# A helical minibinder against a Lewinellaceae DUF3293 protein

The starting design is a 75-residue minibinder that lays its second and third helices against a DUF3293 domain-containing protein from Lewinellaceae. All structures and outcomes here come from computer prediction, and none has been confirmed by experiment.

Target sequence: MNPSEQDKAILEQAYLEAIYQIDEPRMAMIPGVANEVLVDLLEYHRIDNWAVITADNPQSELLPDDENLKRYQSLREEVEAMNRIALPGFGLDRHGQWPPERNLLILGLSGEEAAALGRKYGQLAIVWGGPEGAGEVLWCQ

Starting design: MTFEELEERVEEFREYLRQNDANEAMKVFAEVVSELEESGDEKLFLYFLDEVYDAAIEYFRRLEEESSSFYGERR

Backbone model:
């Protein structure tokens, strides 16, 4: 289901207000805010672009966790086949209206590649960014 | 918020996740984040996020173990 323009603004705000935590290196990313750990990671690898993508709850509809886990494993296998660095983490809704979701921080994706990957896993939008370490909402549709 | 109060909230978050009550856990998360951002106590905020991350890892690890046991035991 494609949201209306008003619904897209509401969803965009939700993505911008979530906190995206990455395991190693341990960091907490807030979209729109440059993250120093992420900037250092990107410089270390000499990579310009990144995305945070979940396979959980496609079309923003809750699924049983065993189904979400299978989707997460598929996403990890696909990113590995693309030979990209993928760092596990979780997305946490700062407003408490959505359960925690498994995420991957994937380095070295163009905007087109990131959007296509998000679309494949049924995501309406993802977080994507450049070397400044501040994410933006990237619509997959 | 004091450190002792924050520790109680962390334990609430963990306990809700242990009960598979992600909705209530996330309400605790939202309330604490809002309070810590309002107060501007960056040290407590970072401590909270780190503790929540550890709790979330344990939560998803447990769910994965339960799912694997359920599907892997075709006895």
């Amino acid at each position: 289901m494609n949201p209306s323009e008003q619904d897209k603004a509401i969803l965009e705000q939700a993505y911008l207000e979530a906190i995206y935590q990455i395991d190693e290196p341990r960091m907490a990313m807030i979209p729109g805010v440059a993250n120093e750990v992420l900037v250092d990671l990107l410089e270390y690898h000499r990579i310009d672009n990144w995305a945070v993508i979940t396979a959980d709850n496609p079309q923003s509809e809750l699924l049983p966790d065993d189904e979400n886990l299978k989707r997460y494993q598929s996403l990890r296998e696909e990113v590995e086949a693309m030979n990209r660095i993928a760092l596990p983490g979780f997305g946490l809704d700062r407003h408490g209206q959505w359960p925690p979701e498994r995420n991957l921080l994937i380095l070295g994706l163009s905007g087109e590649e990131a959007a296509a990957l998000g679309r494949k896993y049924g995501q309406l939008a993802i977080v994507w960014g450049g070397p400044e370490g501040a994410g933006e909402v990237l619509w997959c549709q | 918020m004091t450190f002792e109060e924050l520790e109680e909230r962390v334990e609430e978050f963990r306990e809700y996740l242990r009960q598979n009550d992600a909705n209530e856990a996330m309400k605790v998360f939202a309330e604490v984040v809002s309070e810590l951002e309002e107060s501007g106590d960056e040290k407590l905020f970072l401590y909270f996020l780190d503790e929540v991350y550890d709790a979330a890892i344990e939560y998803f690890r447990r769910l994965e173990e339960e799912s694997s046991s359920f599907y892997g035991e075709r006895r």

Binder helix 3 crosses the target's strands, with Tyr53, Ala56, Ile57 and Phe60 gathered around the target's Phe90. Its Asp50 and Asp54 form salt bridges with the target's Arg26, and its far end reaches a target helix at Asp65 and Leu69. Binder helix 2 lies along the target's stretch from Leu92 to Pro100, touching it through Met26, Phe29, Ala30 and Glu37. Each variant is made from the running best, initially this design, and compared with it.

## The two contact helices

Variant 1 puts histidine in place of Phe29, isoleucine in place of Phe60 and leucine in place of Glu64. Phe29 lies against the target's Leu92, Asp93 and Arg94, Phe60 against its Phe90 and Pro100 to Arg102, and Glu64 against its Leu69. The modelled interface deteriorates sharply. No reliable placement of the binder emerges, so new contacts cannot be read. Replacing two phenyl rings at once plausibly removes too much nonpolar surface.

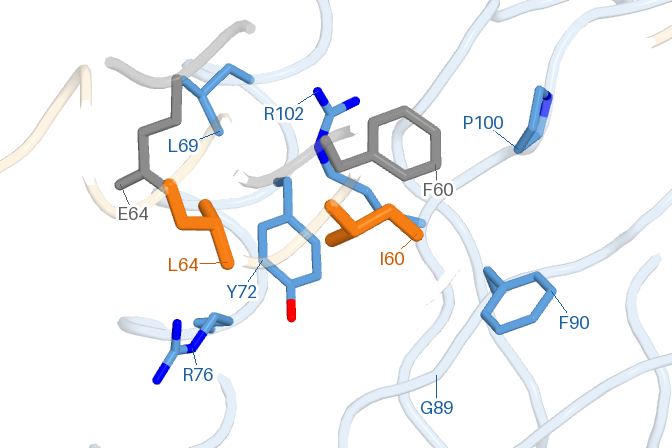
Isoleucine for Phe60 and leucine for Glu64 near the target's Leu69, Phe90, Pro100 and Arg102, with old side chains gray, new ones orange and target residues blue. These views use one predicted model apiece and draw its polar contacts as dashes; the discussion ignores those that don't recur across predictions.

Variant 2 has leucine in place of Phe29, serine in place of Glu37 and asparagine in place of Asp50. The ring covers the target's Leu92 to Arg94, while the acids pair with its Arg94 and Arg26, respectively. This design ranks lower. Leu29 loses the target's Asp93, Ser37 only grazes Arg94, and Asn50 holds Arg26 by a hydrogen bond. The binder's Val33 gains contact with the target's Arg94, while its Leu49 leaves the target's Ile19. Giving up two salt bridges is a likely cost, though the smaller side chain at 29 may contribute.

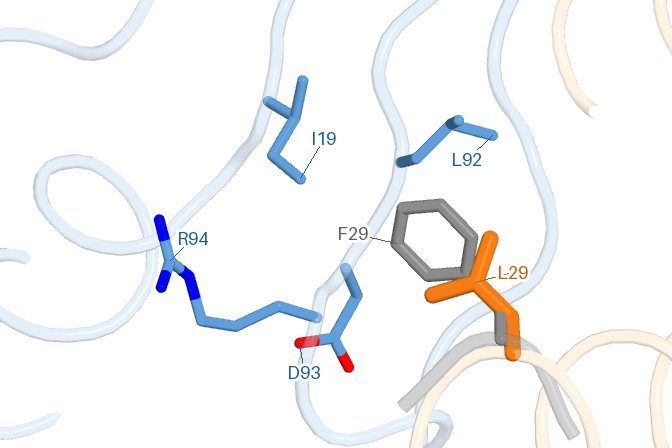
Leucine in place of Phe29, with the target's Ile19, Leu92, Asp93 and Arg94.

Variant 3 carries only aspartate in place of Glu64, which rests on the target's Leu69. Predicted affinity is essentially unchanged, and the mutation is not kept. Asp64 retains that contact and adds a salt bridge to the target's Arg102. An ion pair at the edge of an interface may earn little, because water already satisfies both charges.

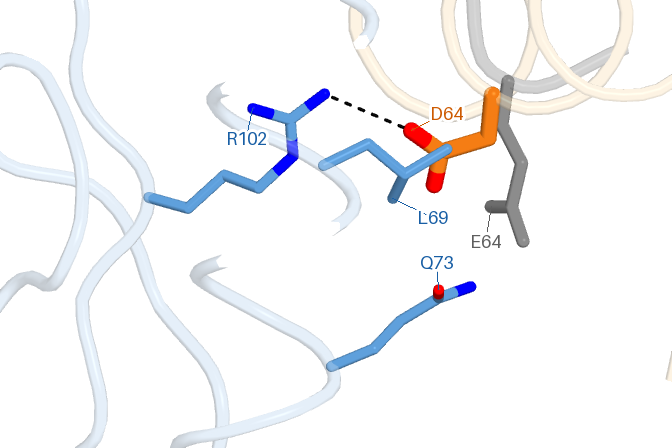
Aspartate in place of Glu64, with the target's Leu69, Gln73 and Arg102.

## Along the target's strands

Variant 4 places leucine at Ala22, tyrosine at Leu49 and histidine at Ile57. Ala22 skims the target's Pro99 and Pro100, Leu49 touches its Ile19 and makes a backbone hydrogen bond with its Gln21, and Ile57 meets its Phe90. The result is expected to be a weaker binder. Leu22 sits more fully on the prolines and His57 still meets Phe90, but Tyr49 turns to the target's Ala28, losing both earlier contacts. That displacement could outweigh the added packing.

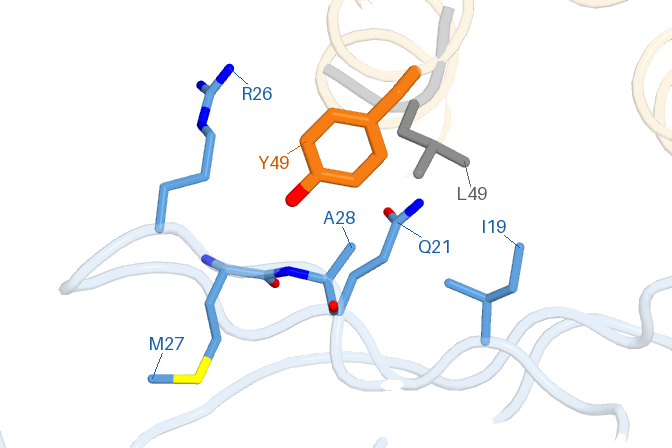
Tyrosine in place of Leu49, with the target's Ile19, Gln21, Arg26 and Ala28.

Variant 5 introduces arginine in place of Leu49, glutamine in place of Phe60 and aspartate in place of Leu63. The original residues contact the target at Ile19 and Gln21, around Phe90, and at Asp65, respectively. Predicted affinity decreases steeply, and the binder has no dependable docked position. Three nonpolar side chains have become polar or charged, and an acid at 63 might also repel the target's Asp65.

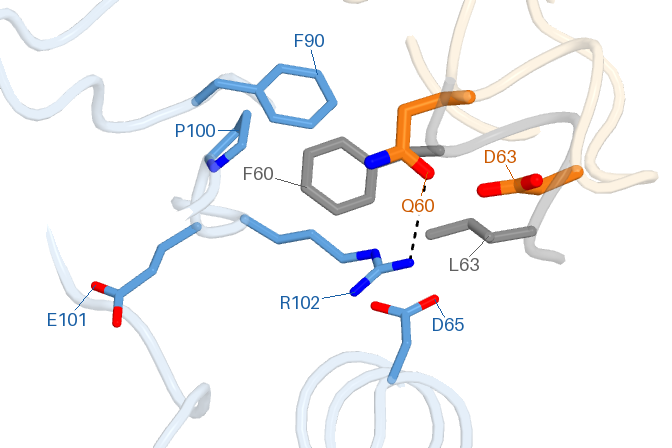
Glutamine for Phe60 and aspartate for Leu63, with the target's Asp65, Phe90, Pro100 and Arg102.

Variant 6 has lysine in place of Phe29, tyrosine in place of Ala30 and phenylalanine in place of Tyr53. Phe29 and Ala30 line the target's Leu92 to His95. Tyr53 nestles among its Gln21, Ile22, Asp23, Arg26 and Phe90, hydrogen bonding to the backbone and side chain of Asp23. The variant ranks far lower, and its binding geometry is too uncertain to interpret. A positive charge near the target's Arg94, crowding at 30 and the missing hydroxyl are all possible causes.

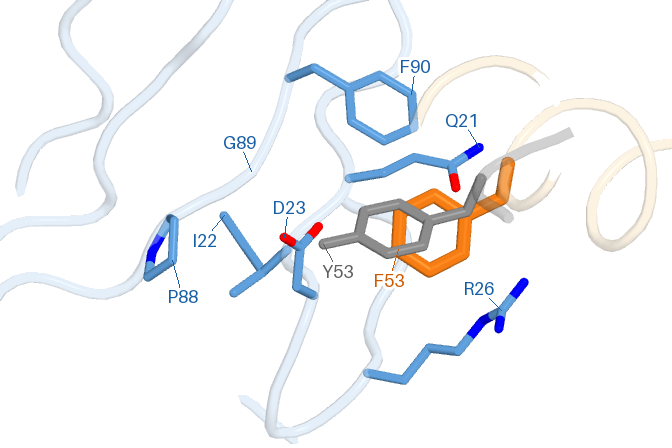
Phenylalanine in place of Tyr53, with the target's Gln21, Ile22, Asp23, Arg26 and Phe90.

## The Arg94 loop and the Phe90 surface

Variant 7 puts glycine in place of Ala30, whose methyl group touches the target's His95. It ranks about level with the running best and is set aside. Gly30 only brushes the target's Arg94, His95 and Gly96, which suggests that the methyl contributes little.

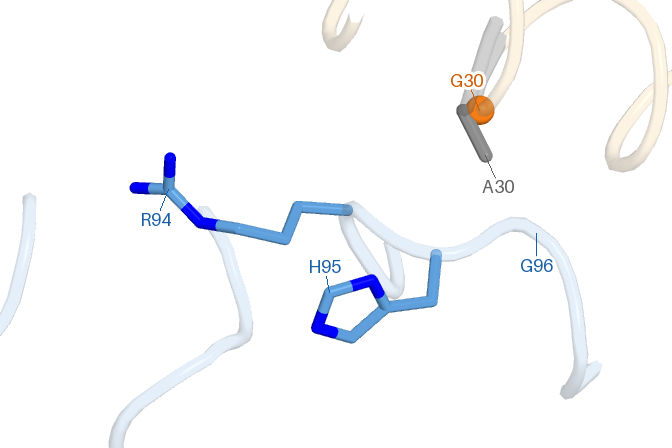
Glycine in place of Ala30, with the target's Arg94, His95 and Gly96.

Variant 8 combines glutamine in place of Val33, glutamate in place of Asp54 and serine in place of Phe60. Val33 lightly touches the target's Arg94, Asp54 pairs with its Arg26, and Phe60 spans its Phe90 and Pro100 to Arg102. The modelled interface deteriorates greatly. Gln33 now lies against Arg94, which the binder's Phe29 leaves, and Glu54 keeps the salt bridge. Ser60 touches Phe90 and hydrogen bonds to Arg102 but reaches neither Pro100 nor Glu101. The lost ring is the leading suspect, since serine fills little of its space.

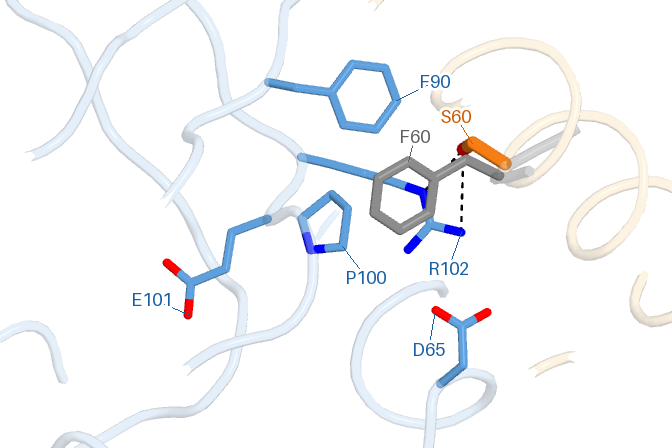
Serine in place of Phe60, with the target's Phe90, Pro100, Glu101 and Arg102.

In variant 9, leucine replaces Phe29, tyrosine replaces Asp50 and serine replaces Glu64. The old residues meet the target's Leu92 to Arg94, Arg26 and Leu69, respectively. A much weaker binder is expected. Leu29 retains only Arg94, Tyr50 leans on Arg26 without a salt bridge, and Ser64 makes faint contact with the target's Leu69 and Arg102. As in variant 2, a smaller residue at 29 accompanies a lost charge at 50, so their effects cannot be separated.

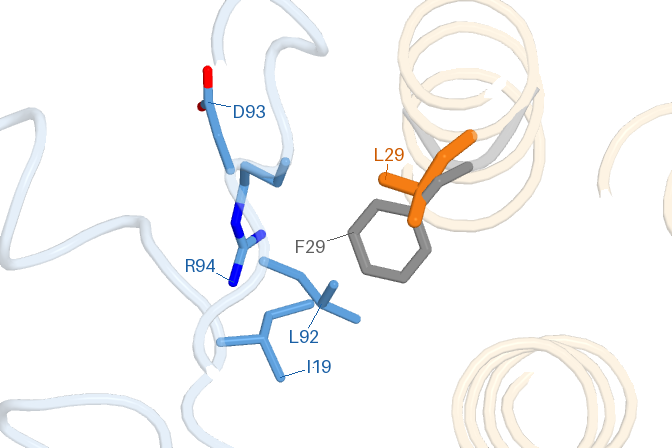
Leucine in place of Phe29, shown beside the target's Ile19, Leu92, Asp93 and Arg94.

Variant 10 has just glutamine in place of Phe60, the ring against the target's Phe90, Pro100, Glu101 and Arg102. Predicted affinity decreases. Gln60 keeps Phe90 and Arg102 but loses the other two. This single mutation shows that the position matters, probably because a flexible amide cannot match a broad ring against aromatic and proline surfaces.

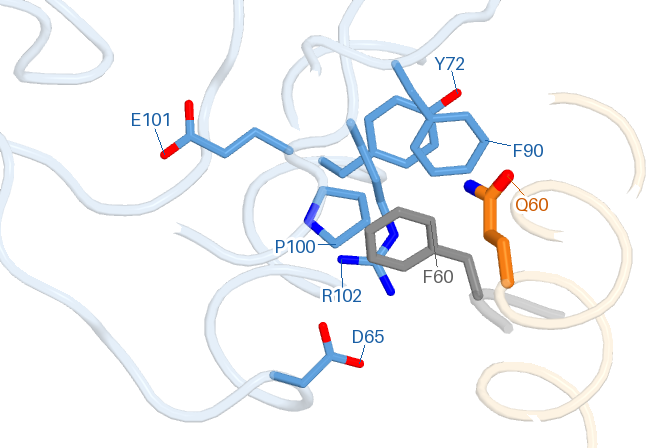
Glutamine in place of Phe60, with the target's Phe90, Pro100, Glu101 and Arg102.

Variant 11 puts methionine in place of Leu49, phenylalanine in place of Tyr53 and isoleucine in place of Phe60. The originals engage the target's Ile19 and Gln21, its pocket around Asp23, and its Phe90 and Pro100 to Arg102. The design ranks much lower. Met49 preserves the leucine's contacts, Phe53 occupies the pocket without hydrogen bonds to Asp23, and Ile60 misses Pro100 and Glu101. Both the hydroxyl and the ring may matter, and nonpolar character alone may not suffice at 60.

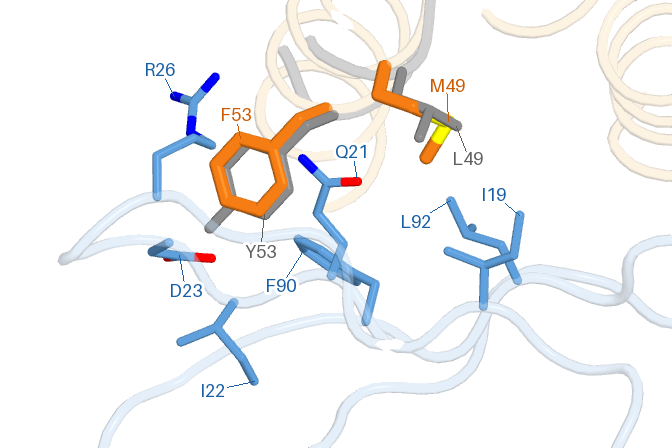
Phenylalanine for Tyr53 and methionine for Leu49, with the target's Ile19, Gln21, Asp23, Arg26 and Phe90.

## The charged margins

Variant 12 has isoleucine in place of Leu49, glutamate in place of Asp50 and aspartate in place of Glu64. These positions contact the target's Ile19 and Gln21, Arg26, and Leu69, respectively. Although each mutation is conservative, the modelled interface deteriorates. Ile49 keeps the backbone hydrogen bond but loses Ile19, and Glu50 still pairs with Arg26. Asp64 bridges to the target's Arg102 while also approaching its like-charged Asp65. Because Asp64 alone is neutral, the altered shapes at 49 and 50 are likelier causes.

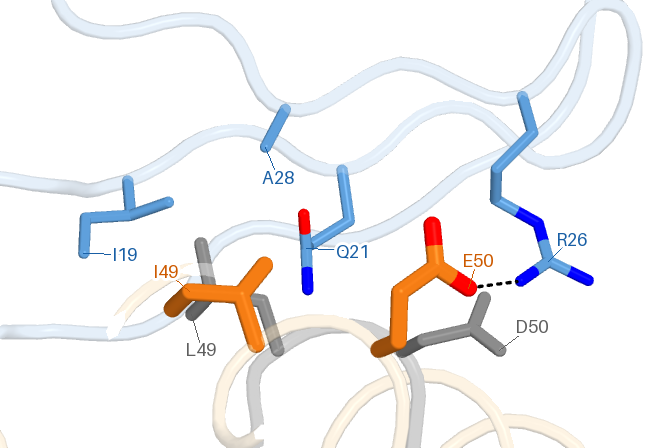
Isoleucine for Leu49 and glutamate for Asp50, with the target's Ile19, Gln21, Arg26 and Ala28.

Variant 13 carries serine in place of Glu64, the neighbor of the target's Leu69. Its rank scarcely moves, and the starting design remains the running best. Ser64 only skims the target's Leu69 and Arg102, while the binder's Tyr71 picks up the target's Lys70. Position 64 apparently needs neither length nor negative charge, so the loss in variant 9 probably arises elsewhere.

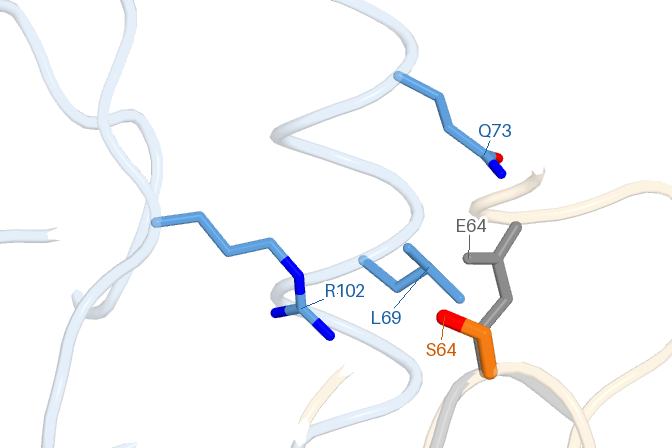
Serine in place of Glu64, with the target's Leu69, Gln73 and Arg102.

Variant 14 introduces lysine in place of Glu37, arginine in place of Glu64 and asparagine in place of Ser67. Glu37 pairs with the target's Arg94, Glu64 touches its Leu69, and Ser67 grazes its Asp66 and Leu69. The variant is expected to be a weaker binder. Lys37 now sits near Arg94, and Arg64, still on Leu69, nears the target's Arg76. Repulsion at these sites plausibly outweighs the closer contacts of Asn67 with the target's Asp66 and of the binder's Val33 with Arg94.

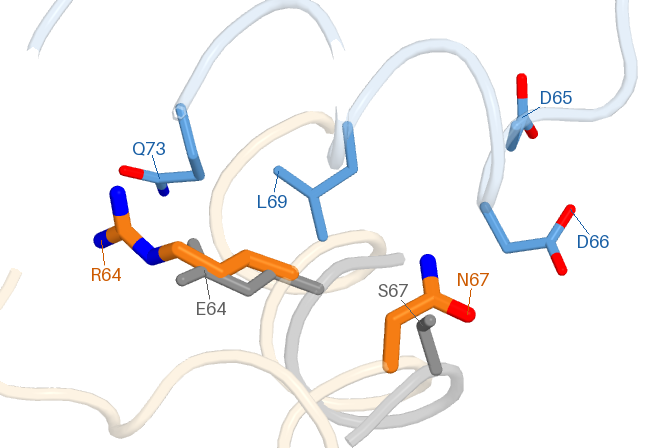
Arginine for Glu64 and asparagine for Ser67, with the target's Asp65, Asp66, Leu69 and Gln73.

Variant 15 puts lysine in place of Ile57, which lies against the target's Phe90. Predicted affinity increases, and this becomes the running best. Lys57 still touches Phe90 and forms a salt bridge with the target's Asp23, whose side chain no longer hydrogen bonds to the binder's Tyr53. Lysine seems suited to this boundary, offering methylene groups to the ring and a charged tip to the acid.

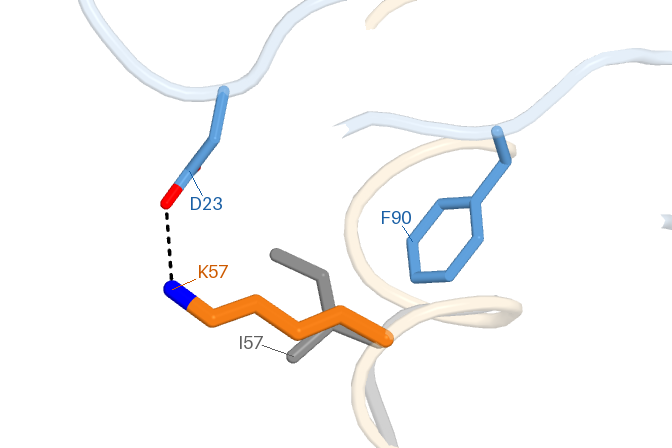
Lysine in place of Ile57, with the target's Asp23 and Phe90.

## Around the target's Leu92 and Pro100

Variant 16 adds glycine in place of Ala30, alanine in place of Glu35 and leucine in place of Ala56. Ala30 touches the target's His95, Glu35 has no steady target contact, and Ala56 meets its Phe90. The modelled interface improves, and all three mutations join Lys57 in the running best. Leu56 reaches the target's Leu92 and Pro100 as well as Phe90, Gly30 skims the loop, and Ala35 stays clear of the target. The binder's Met26 and Phe29 lose the target's Asp93, and its Val33 loses the target's Ile19. Filling a nonpolar gap at 56 is the likeliest benefit, although no variant tests it alone.

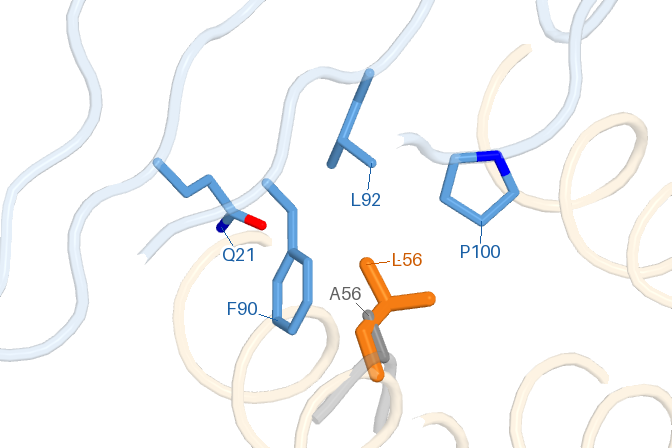
Leucine in place of Ala56, with the target's Gln21, Phe90, Leu92 and Pro100.

Variant 17 has alanine in place of Met26, asparagine in place of Gly30 and tryptophan in place of Tyr53. Met26 spans the target's Leu92, Gly96, Pro99 and Pro100, Gly30 skims its Arg94 to Gly96, and Tyr53 hydrogen bonds to its Asp23 backbone. The design ranks far lower and is discarded. Ala26 retains only Gly96, and Trp53 fills the tyrosine's pocket without that bond. Asn30 touches the target's His95 and Gly96 and hydrogen bonds to its Arg94 backbone, but this apparently cannot offset the losses at 26 and 53.

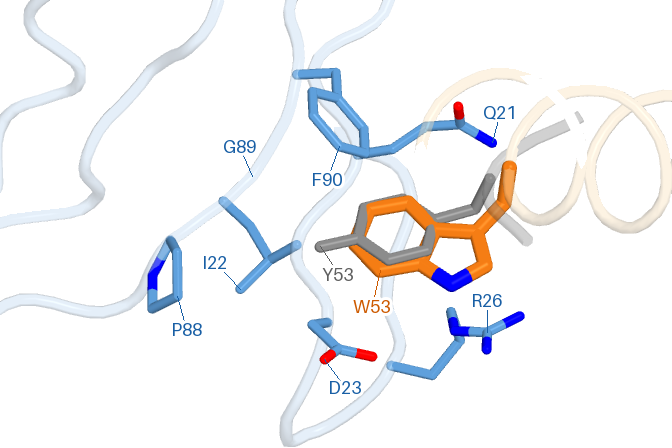
Tryptophan in place of Tyr53, with the target's Gln21, Ile22, Asp23, Arg26 and Phe90.

## What this target wants from a binder

The best design overall is variant 16, carrying Gly30, Ala35, Leu56 and Lys57. It ranks far above the starting design, and its interface is predicted with confidence.

Final design: MTFEELEERVEEFREYLRQNDANEAMKVFGEVVSALEESGDEKLFLYFLDEVYDALKEYFRRLEEESSSFYGERR

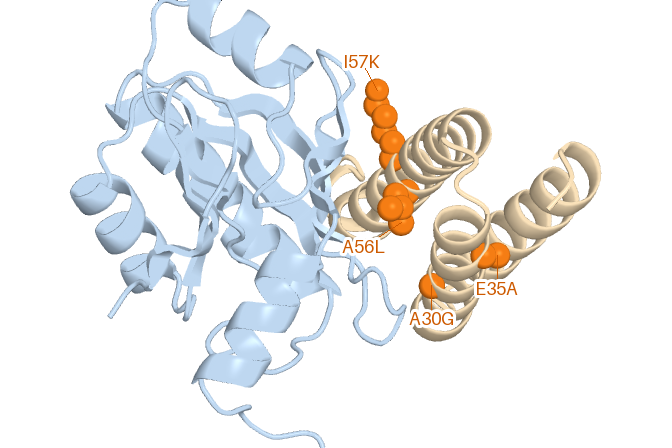
The whole final complex, with the target pale blue, the binder pale orange and side chains that differ from the start as orange spheres.

The predictions favor generous nonpolar coverage of the target's Phe90, Leu92 and Pro100, supplied by the binder's Met26, Phe29, Leu56 and Phe60. They also favor Tyr53, with its hydrogen bond to the target's Asp23 backbone, and Leu49 beside the target's Gln21. Around this core they prefer complementary charges: lysine at 57 for the target's Asp23, acids at 50 and 54 for its Arg26, and an acid at 37 for its Arg94. The evidence is most direct for Phe60 and Lys57, where single mutations change the outcome, while the other preferences rest on contacts and combined mutations.

Binder position 30 tolerates alanine or glycine, and position 64 accepts glutamate, aspartate or serine. The predictions argue against shrinking the core side chains, removing the hydroxyl at 53, giving up the acids at 37 and 50, and placing positive charges beside the target's arginines.